Substitutions in a minibinder against the Act acyl carrier protein

The target was the acyl carrier protein of the Act minimal polyketide synthase from actinomycetes, which carries the growing polyketide chain. Its binding site was a mostly helical surface, with an exposed leucine and tyrosine among several acidic side chains.

Target sequence: MITLTITDFGRIVESCVGTGNVAALDTAALDTEFADLGIDSLAVYEIVTRLQDELGVRISDDEIERLTTPRALIAFVNEGLAADV

Starting minibinder, 70 residues: SELERAARAMLARLEKLGKKLAKMGDSEEALKLVNEFRRENQEKYEKFPEKERKAVRLEFRRVRRIAEAQ

Backbone model:
Amino acid sequence: MITLTITDFGRIVESCVGTGNVAALDTAALDTEFADLGIDSLAVYEIVTRLQDELGVRISDDEIERLTTPRALIAFVNEGLAADV
Amino acid sequence: SELERAARAMLARLEKLGKKLAKMGDSEEALKLVNEFRRENQEKYEKFPEKERKAVRLEFRRVRRIAEAQ
Repeated sequence: MITLTITDFGRIVESCVGTGNVAALDTAALDTEFADLGIDSLAVYEIVTRLQDELGVRISDDEIERLTTPRALIAFVNEGLAADV
Repeated sequence: SELERAARAMLARLEKLGKKLAKMGDSEEALKLVNEFRRENQEKYEKFPEKERKAVRLEFRRVRRIAEAQ
């Protein structure tokens, strides 16, 4: 069973936005909107592209616009991965 | 329209950036330039019509892959 962890998600975010202005993705940050973490919408699309490529999930543009926090995006990805059992 | 012309200008600047990145030979520095471009242009990008936003996203992804390959 493959699961997207907070640690792996944080690594992907860092690779997409660079270090410096991104808040640490600990449990408190999971419910903060991407914009408030310093992660703009183009960056979110890049993060999603990386997730799709690495994990084989598919996330539509409409879903990207709805999934505005790390928790929501991680949960969506993990639900897709679990259905693959 | 003005937003469509702005989007075409941004696409042209992204293409030019990609050519510059392809010559750099340092992926870390190339990615810094890509991230700077993204941050500087995010607000303009948000104002584009959906068709143009999609075109920009695709070209940005292509350009970022060039940076990663250095």

All structures and effects on binding were computed, and none was tested experimentally. The starting binder met the target with its second and third helices and served as the first running best.

1. The first mutant changed arginine 38 to tyrosine, tyrosine 45 to isoleucine and glutamate 46 to leucine, all in helix 2. It ranked worse than the start. Binder Arg38 had formed a salt bridge with target Asp40, binder Tyr45 had rested against target Leu42, and binder Glu46 had hydrogen-bonded to target Ser41. None of the replacements held a lasting contact, and the binder docked differently.

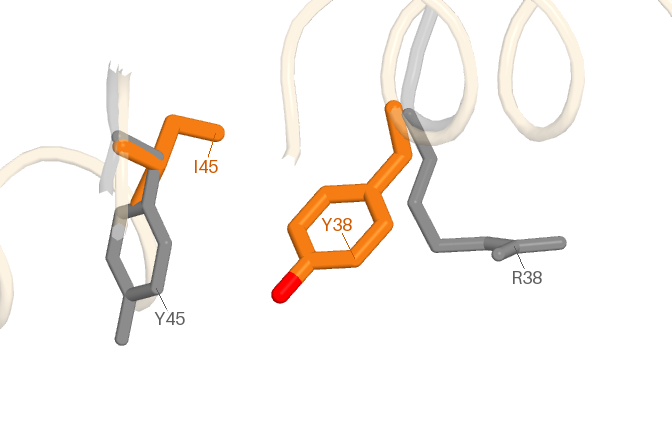
Arginine 38 to tyrosine and tyrosine 45 to isoleucine, with the old binder overlaid on the new pose; old side chains are gray, new ones orange and target residues blue, though none is near enough to appear here. The close-ups each come from a single predicted structure, whose polar contacts are dashed; the text counts only contacts that most of the models share.

2. Changing arginine 38 to asparagine, glutamine 42 to histidine and arginine 65 to lysine was predicted to impair binding severely. Binder Arg38 and Arg65 had paired with target Asp40 and Asp53, while binder Gln42 had hydrogen-bonded to target Ser41 and the Leu42 backbone. No reliable complex emerged. A short, neutral asparagine cannot make a salt bridge, which may have contributed.

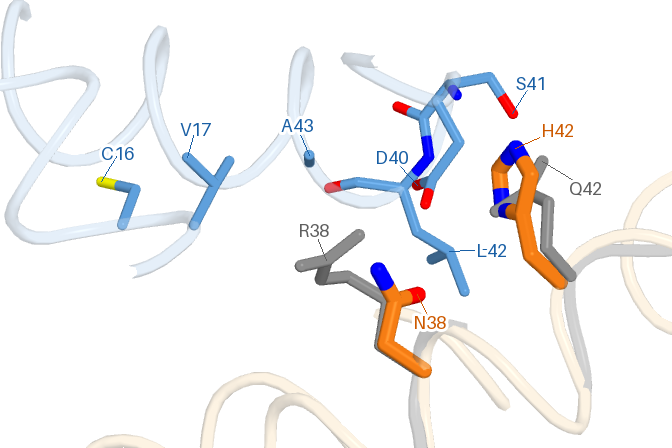
Arginine 38 to asparagine and glutamine 42 to histidine, overlaid on the earlier pose near target Asp40, Ser41 and Leu42.

3. With arginine 38 to histidine, tyrosine 45 to methionine and arginine 57 to isoleucine, predicted affinity was about unchanged. Binder Arg57, in helix 3, had lain against target Tyr45 and paired with target Asp61. All three positions lost their contacts and the binder sat differently, so the tie said little about their value in the original arrangement. The start remained the running best.

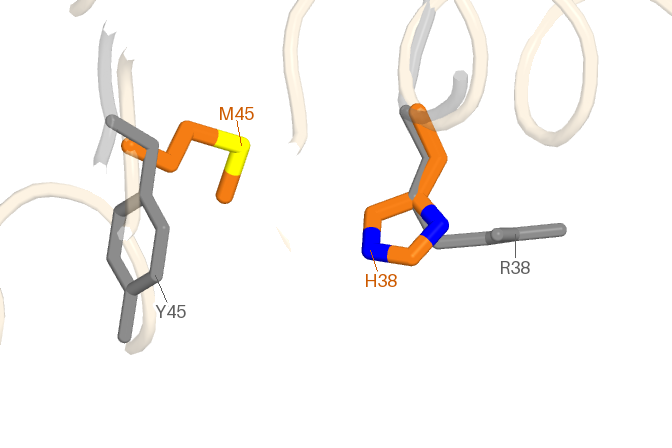
Arginine 38 to histidine and tyrosine 45 to methionine, with the old binder overlaid on the new pose.

4. The next mutant combined arginine 39 to valine, arginine 61 to isoleucine and arginine 64 to lysine, and the modelled interaction got weaker. Val39 lost a marginal contact with target Val17, while Ile61 touched target Tyr45 as well as Thr49. Lys64 kept the salt bridge to target Glu46 but lacked arginine's hydrogen bonds to the backbone of target Ser15 and Cys16, a plausible cost of losing the broad guanidinium group. Elsewhere, binder Arg38 gained a salt bridge to target Glu46, and binder Asn35 left target Val17.

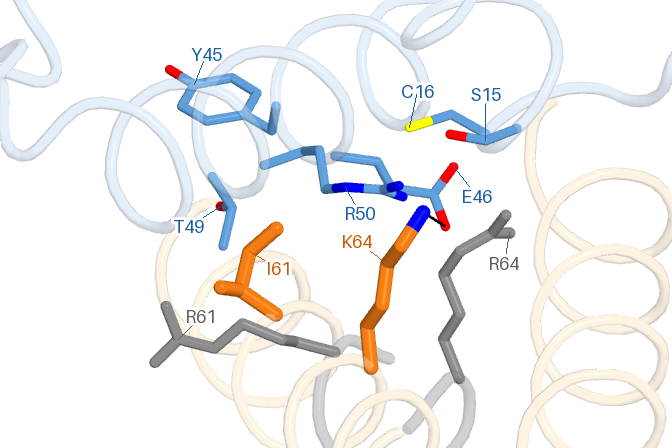
Arginine 64 to lysine and arginine 61 to isoleucine, with target Ser15, Cys16, Tyr45, Glu46 and Thr49.

5. Glutamate 50 to aspartate, arginine 57 to leucine and arginine 61 to tryptophan together gave a much lower predicted affinity. Binder Glu50 had made no regular contact, but Arg57 had paired with target Asp61 and Arg61 had leaned on target Thr49. The mutant could not be placed with confidence, perhaps because helix 3 had lost positive charge facing an acidic surface.

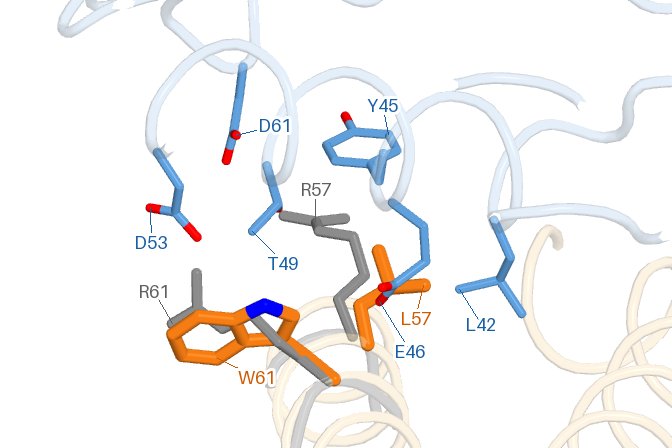
Arginine 57 to leucine and arginine 61 to tryptophan, overlaid on the earlier pose near target Tyr45, Thr49 and Asp61.

6. A mutant carrying tyrosine 45 to glycine, glutamate 46 to serine and glutamate 68 to tyrosine was expected to be a far weaker binder. Its placement was uncertain, leaving only the old contacts to reason from. Glycine removed the ring that had covered target Leu42 and may have loosened the helix, while serine may have been too short to reach target Ser41. Binder Glu68 had only grazed target Arg50.

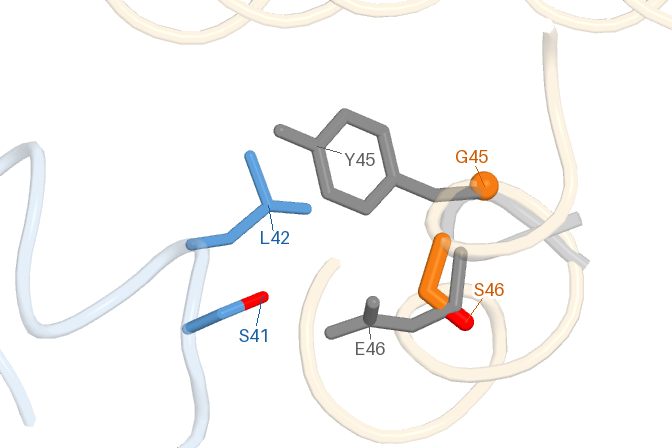
Tyrosine 45 to glycine and glutamate 46 to serine, overlaid on the earlier pose beside target Ser41 and Leu42.

7. Leucine 33 to glutamate, glutamine 42 to asparagine and glutamate 43 to aspartate, all in helix 2, were predicted to improve binding. Binder Asn42 stayed against target Asp40 and hydrogen-bonded to the backbone of both Ser41 and Leu42, while binder Glu46 gained packing against target Ser41. The shorter amide may have fitted more closely at the start of this target helix, where backbone NH groups are exposed. Positions 33 and 43 had no lasting contact before or after, but they added negative charge or changed shape, and their share could not be separated. This mutant became the running best.

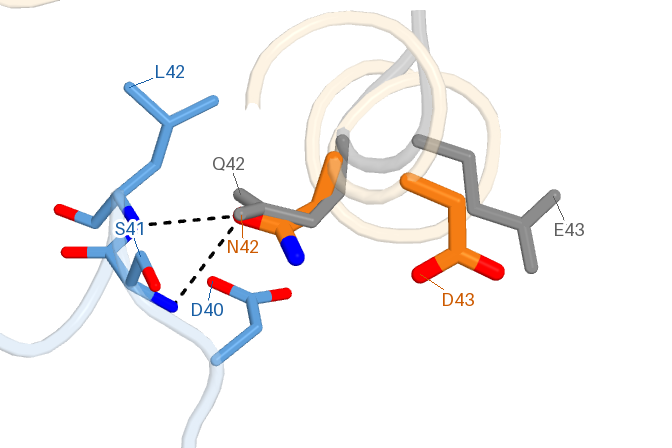
Glutamine 42 to asparagine and glutamate 43 to aspartate, with target Asp40, Ser41 and Leu42.

8. Arginine 38 to serine, asparagine 42 to glutamine and lysine 54 to glutamate made the modelled interaction much weaker. No dependable docking was found. Serine could not reproduce the salt bridge to target Asp40, and position 54 now put an acid near target Asp61, which the lysine had brushed. Glutamine 42 had been compatible with the starting complex, so its return seemed unlikely to be the whole cause.

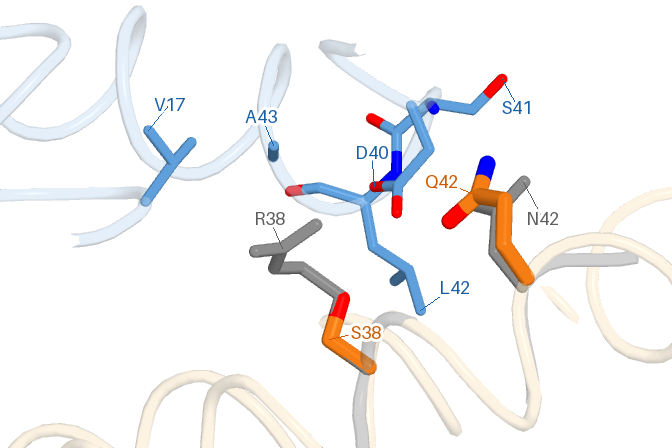
Arginine 38 to serine and asparagine 42 to glutamine, overlaid on the earlier pose near target Asp40, Ser41, Leu42 and Ala43.

9. The combination of glutamate 46 to lysine, lysine 54 to asparagine and arginine 61 to glutamine ranked far worse. In the running best, binder Glu46 hydrogen-bonded to target Ser41 and binder Arg61 to target Thr49. Lysine cannot accept a hydrogen bond as a carboxylate does, which offered one explanation, though the new complex was too uncertain to check it.

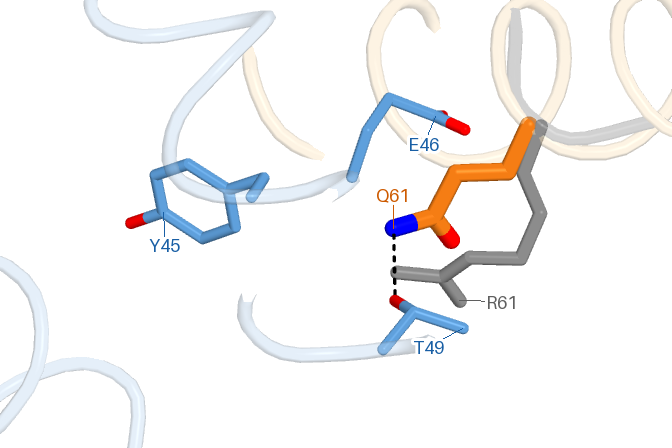
Arginine 61 to glutamine, with target Tyr45, Glu46 and Thr49.

10. With the single substitution of phenylalanine 60 to leucine in helix 3, predicted affinity was higher. The aromatic ring had pressed against target Glu46, whereas leucine met target Leu42. Pairing two aliphatic side chains probably buried nonpolar surface better than holding a bulky ring against an acid. Leu60 was carried forward.

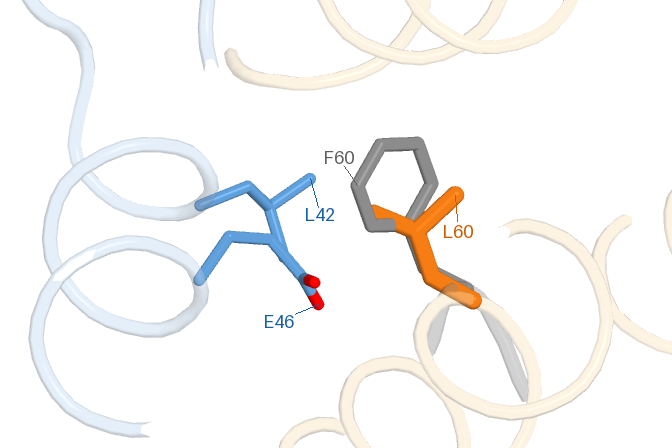
Phenylalanine 60 to leucine, with target Leu42 and Glu46.

11. Leucine 14 to phenylalanine, glutamate 50 to valine and alanine 69 to serine came next, and the modelled interaction got stronger. Position 14 lay in helix 1 and the others in helix 3. None engaged the target consistently before or after, so direct contacts did not explain the gain. All three joined the running best.

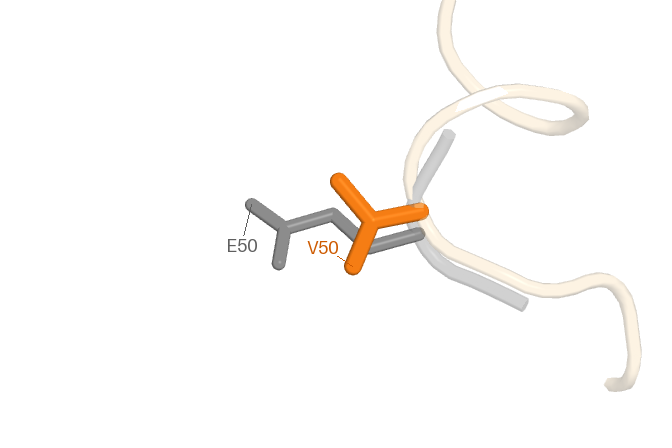
Glutamate 50 to valine, with no target residue near enough to be drawn.

12. Arginine 39 to asparagine, arginine 57 to methionine and arginine 64 to tyrosine were predicted to impair binding greatly. Binder Arg39 had by now been hydrogen-bonding to the backbone of target Val17, and Arg64 to that of target Cys16. Binder Arg57 and Arg64 had also formed salt bridges with target Asp61 and Glu46. Neutral replacements could not keep those charge pairs, possibly the reason no convincing complex appeared.

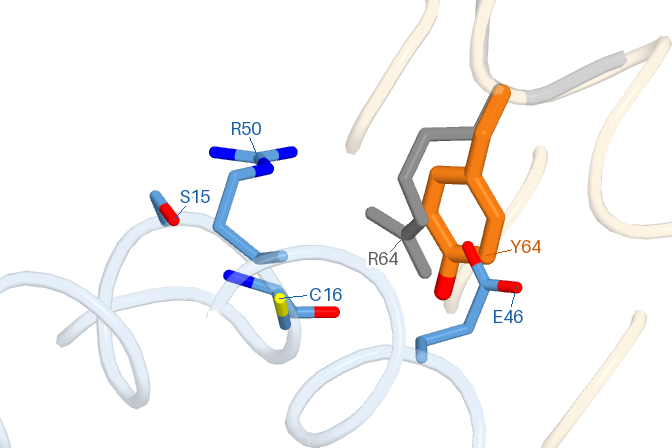
Arginine 64 to tyrosine, overlaid on the earlier pose near target Ser15, Cys16, Glu46 and Arg50.

13. On its own, lysine 54 to asparagine ranked worse. Both side chains only skimmed target Asp61, so the contacts gave no clear reason. A longer-range attraction between the lysine and that acid may have been lost.

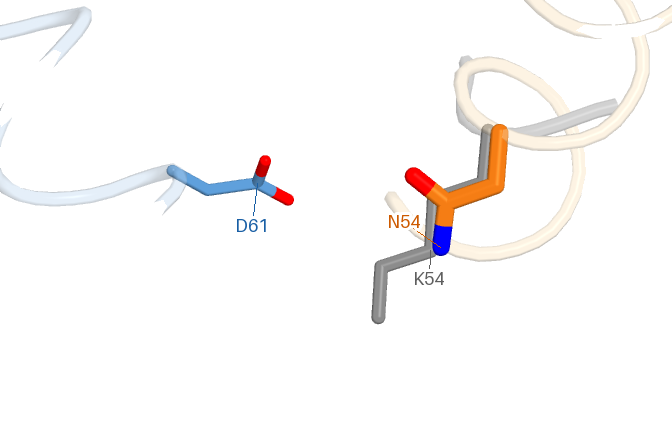
Lysine 54 to asparagine, with target Asp61.

14. Changing leucine 60 to alanine left predicted affinity much lower. In the running best, leucine nestled against target Leu42 and Glu46, whereas alanine lost the former and scarcely reached the latter. New packing of binder Arg64 against target Glu46 did not compensate. Taken with the phenylalanine comparison, this suggested a space best filled by a medium-sized hydrophobic side chain.

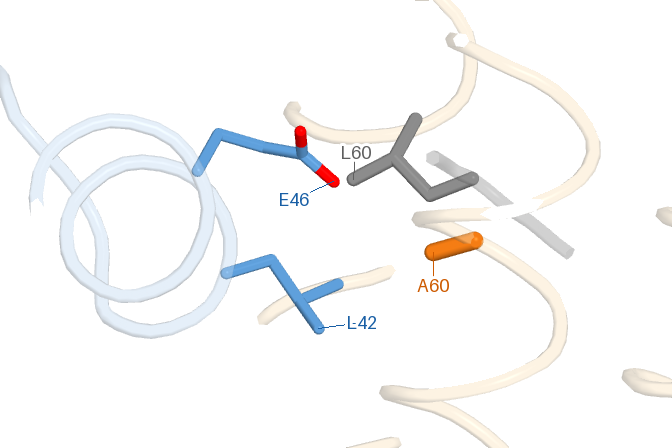
Leucine 60 to alanine, with target Leu42 and Glu46.

15. A mutant with asparagine 42 to glycine, lysine 54 to glutamate and leucine 60 to alanine was expected to be a much weaker binder. It had no trustworthy placement. Ala60 had already been costly alone, so the added effects of removing the amide that bonded to the target backbone, and of placing an acid near target Asp61, remained unclear.

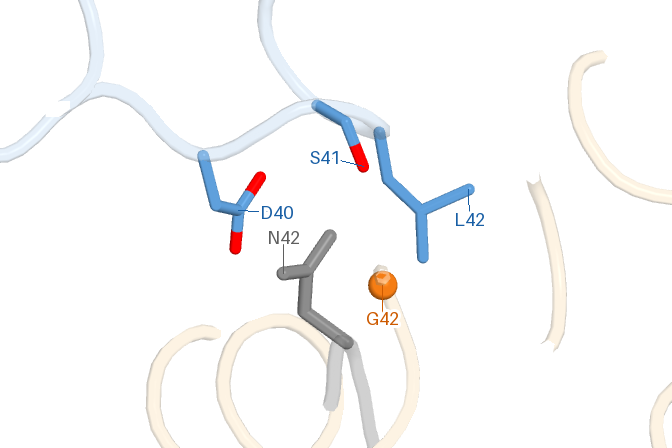
Asparagine 42 to glycine, with target Asp40, Ser41 and Leu42.

16. Valine 56 to alanine, in helix 3, made the modelled interaction weaker. Valine had lightly touched target Leu42, and alanine no longer did, although binder Arg64 gained packing against target Glu46. Valine's extra methyl groups may have helped enclose the target leucine or supported neighbouring binder side chains.

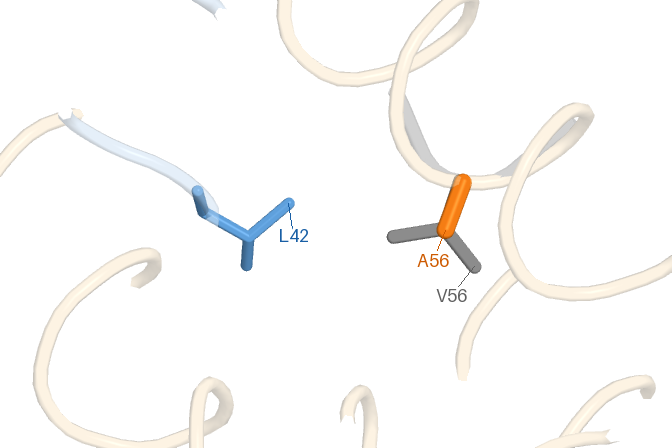
Valine 56 to alanine, with target Leu42.

The overall best was mutant 11, which ranked far better than the start. It carried Phe14, Glu33, Asn42, Asp43, Val50, Leu60 and Ser69, and its interface was modelled with confidence.

Final sequence: SELERAARAMLARFEKLGKKLAKMGDSEEALKEVNEFRRENNDKYEKFPVKERKAVRLELRRVRRIAESQ

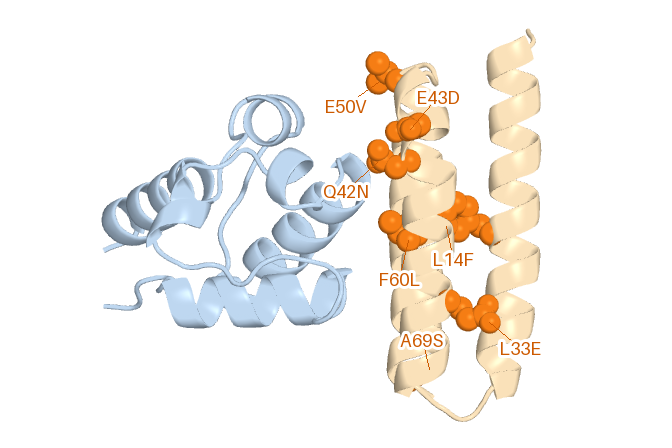
The whole final complex, with the target pale blue, the binder pale orange and the side chains that differ from the start as orange spheres.

The predictions favored a binder that surrounded target Leu42 with nonpolar surface and met the nearby acids with arginines. At binder position 60, leucine did better than phenylalanine and far better than alanine, with binder Tyr45 and, more lightly, Val56 also touching the target leucine. Binder Arg38, Arg57 and Arg64 paired with target Asp40, Asp61 and Glu46 respectively, and binder Glu68 with target Arg50.

Hydrogen bonds completed the favored interface. A short amide at binder position 42 met the backbone of target Ser41 and Leu42, binder Glu46 met target Ser41, and binder Arg61 met target Thr49. Binder Asn35 and Arg39 reached the backbone of target Val17, and Arg64 that of target Cys16.

The clearest substitutions to avoid, each tested alone, were alanine at binder position 56 or 60 and asparagine in place of Lys54. The predictions also generally disfavored replacing the interface arginines or binder Tyr45 and Glu46, although that evidence came from combined substitutions, and one such mutant held level by docking differently.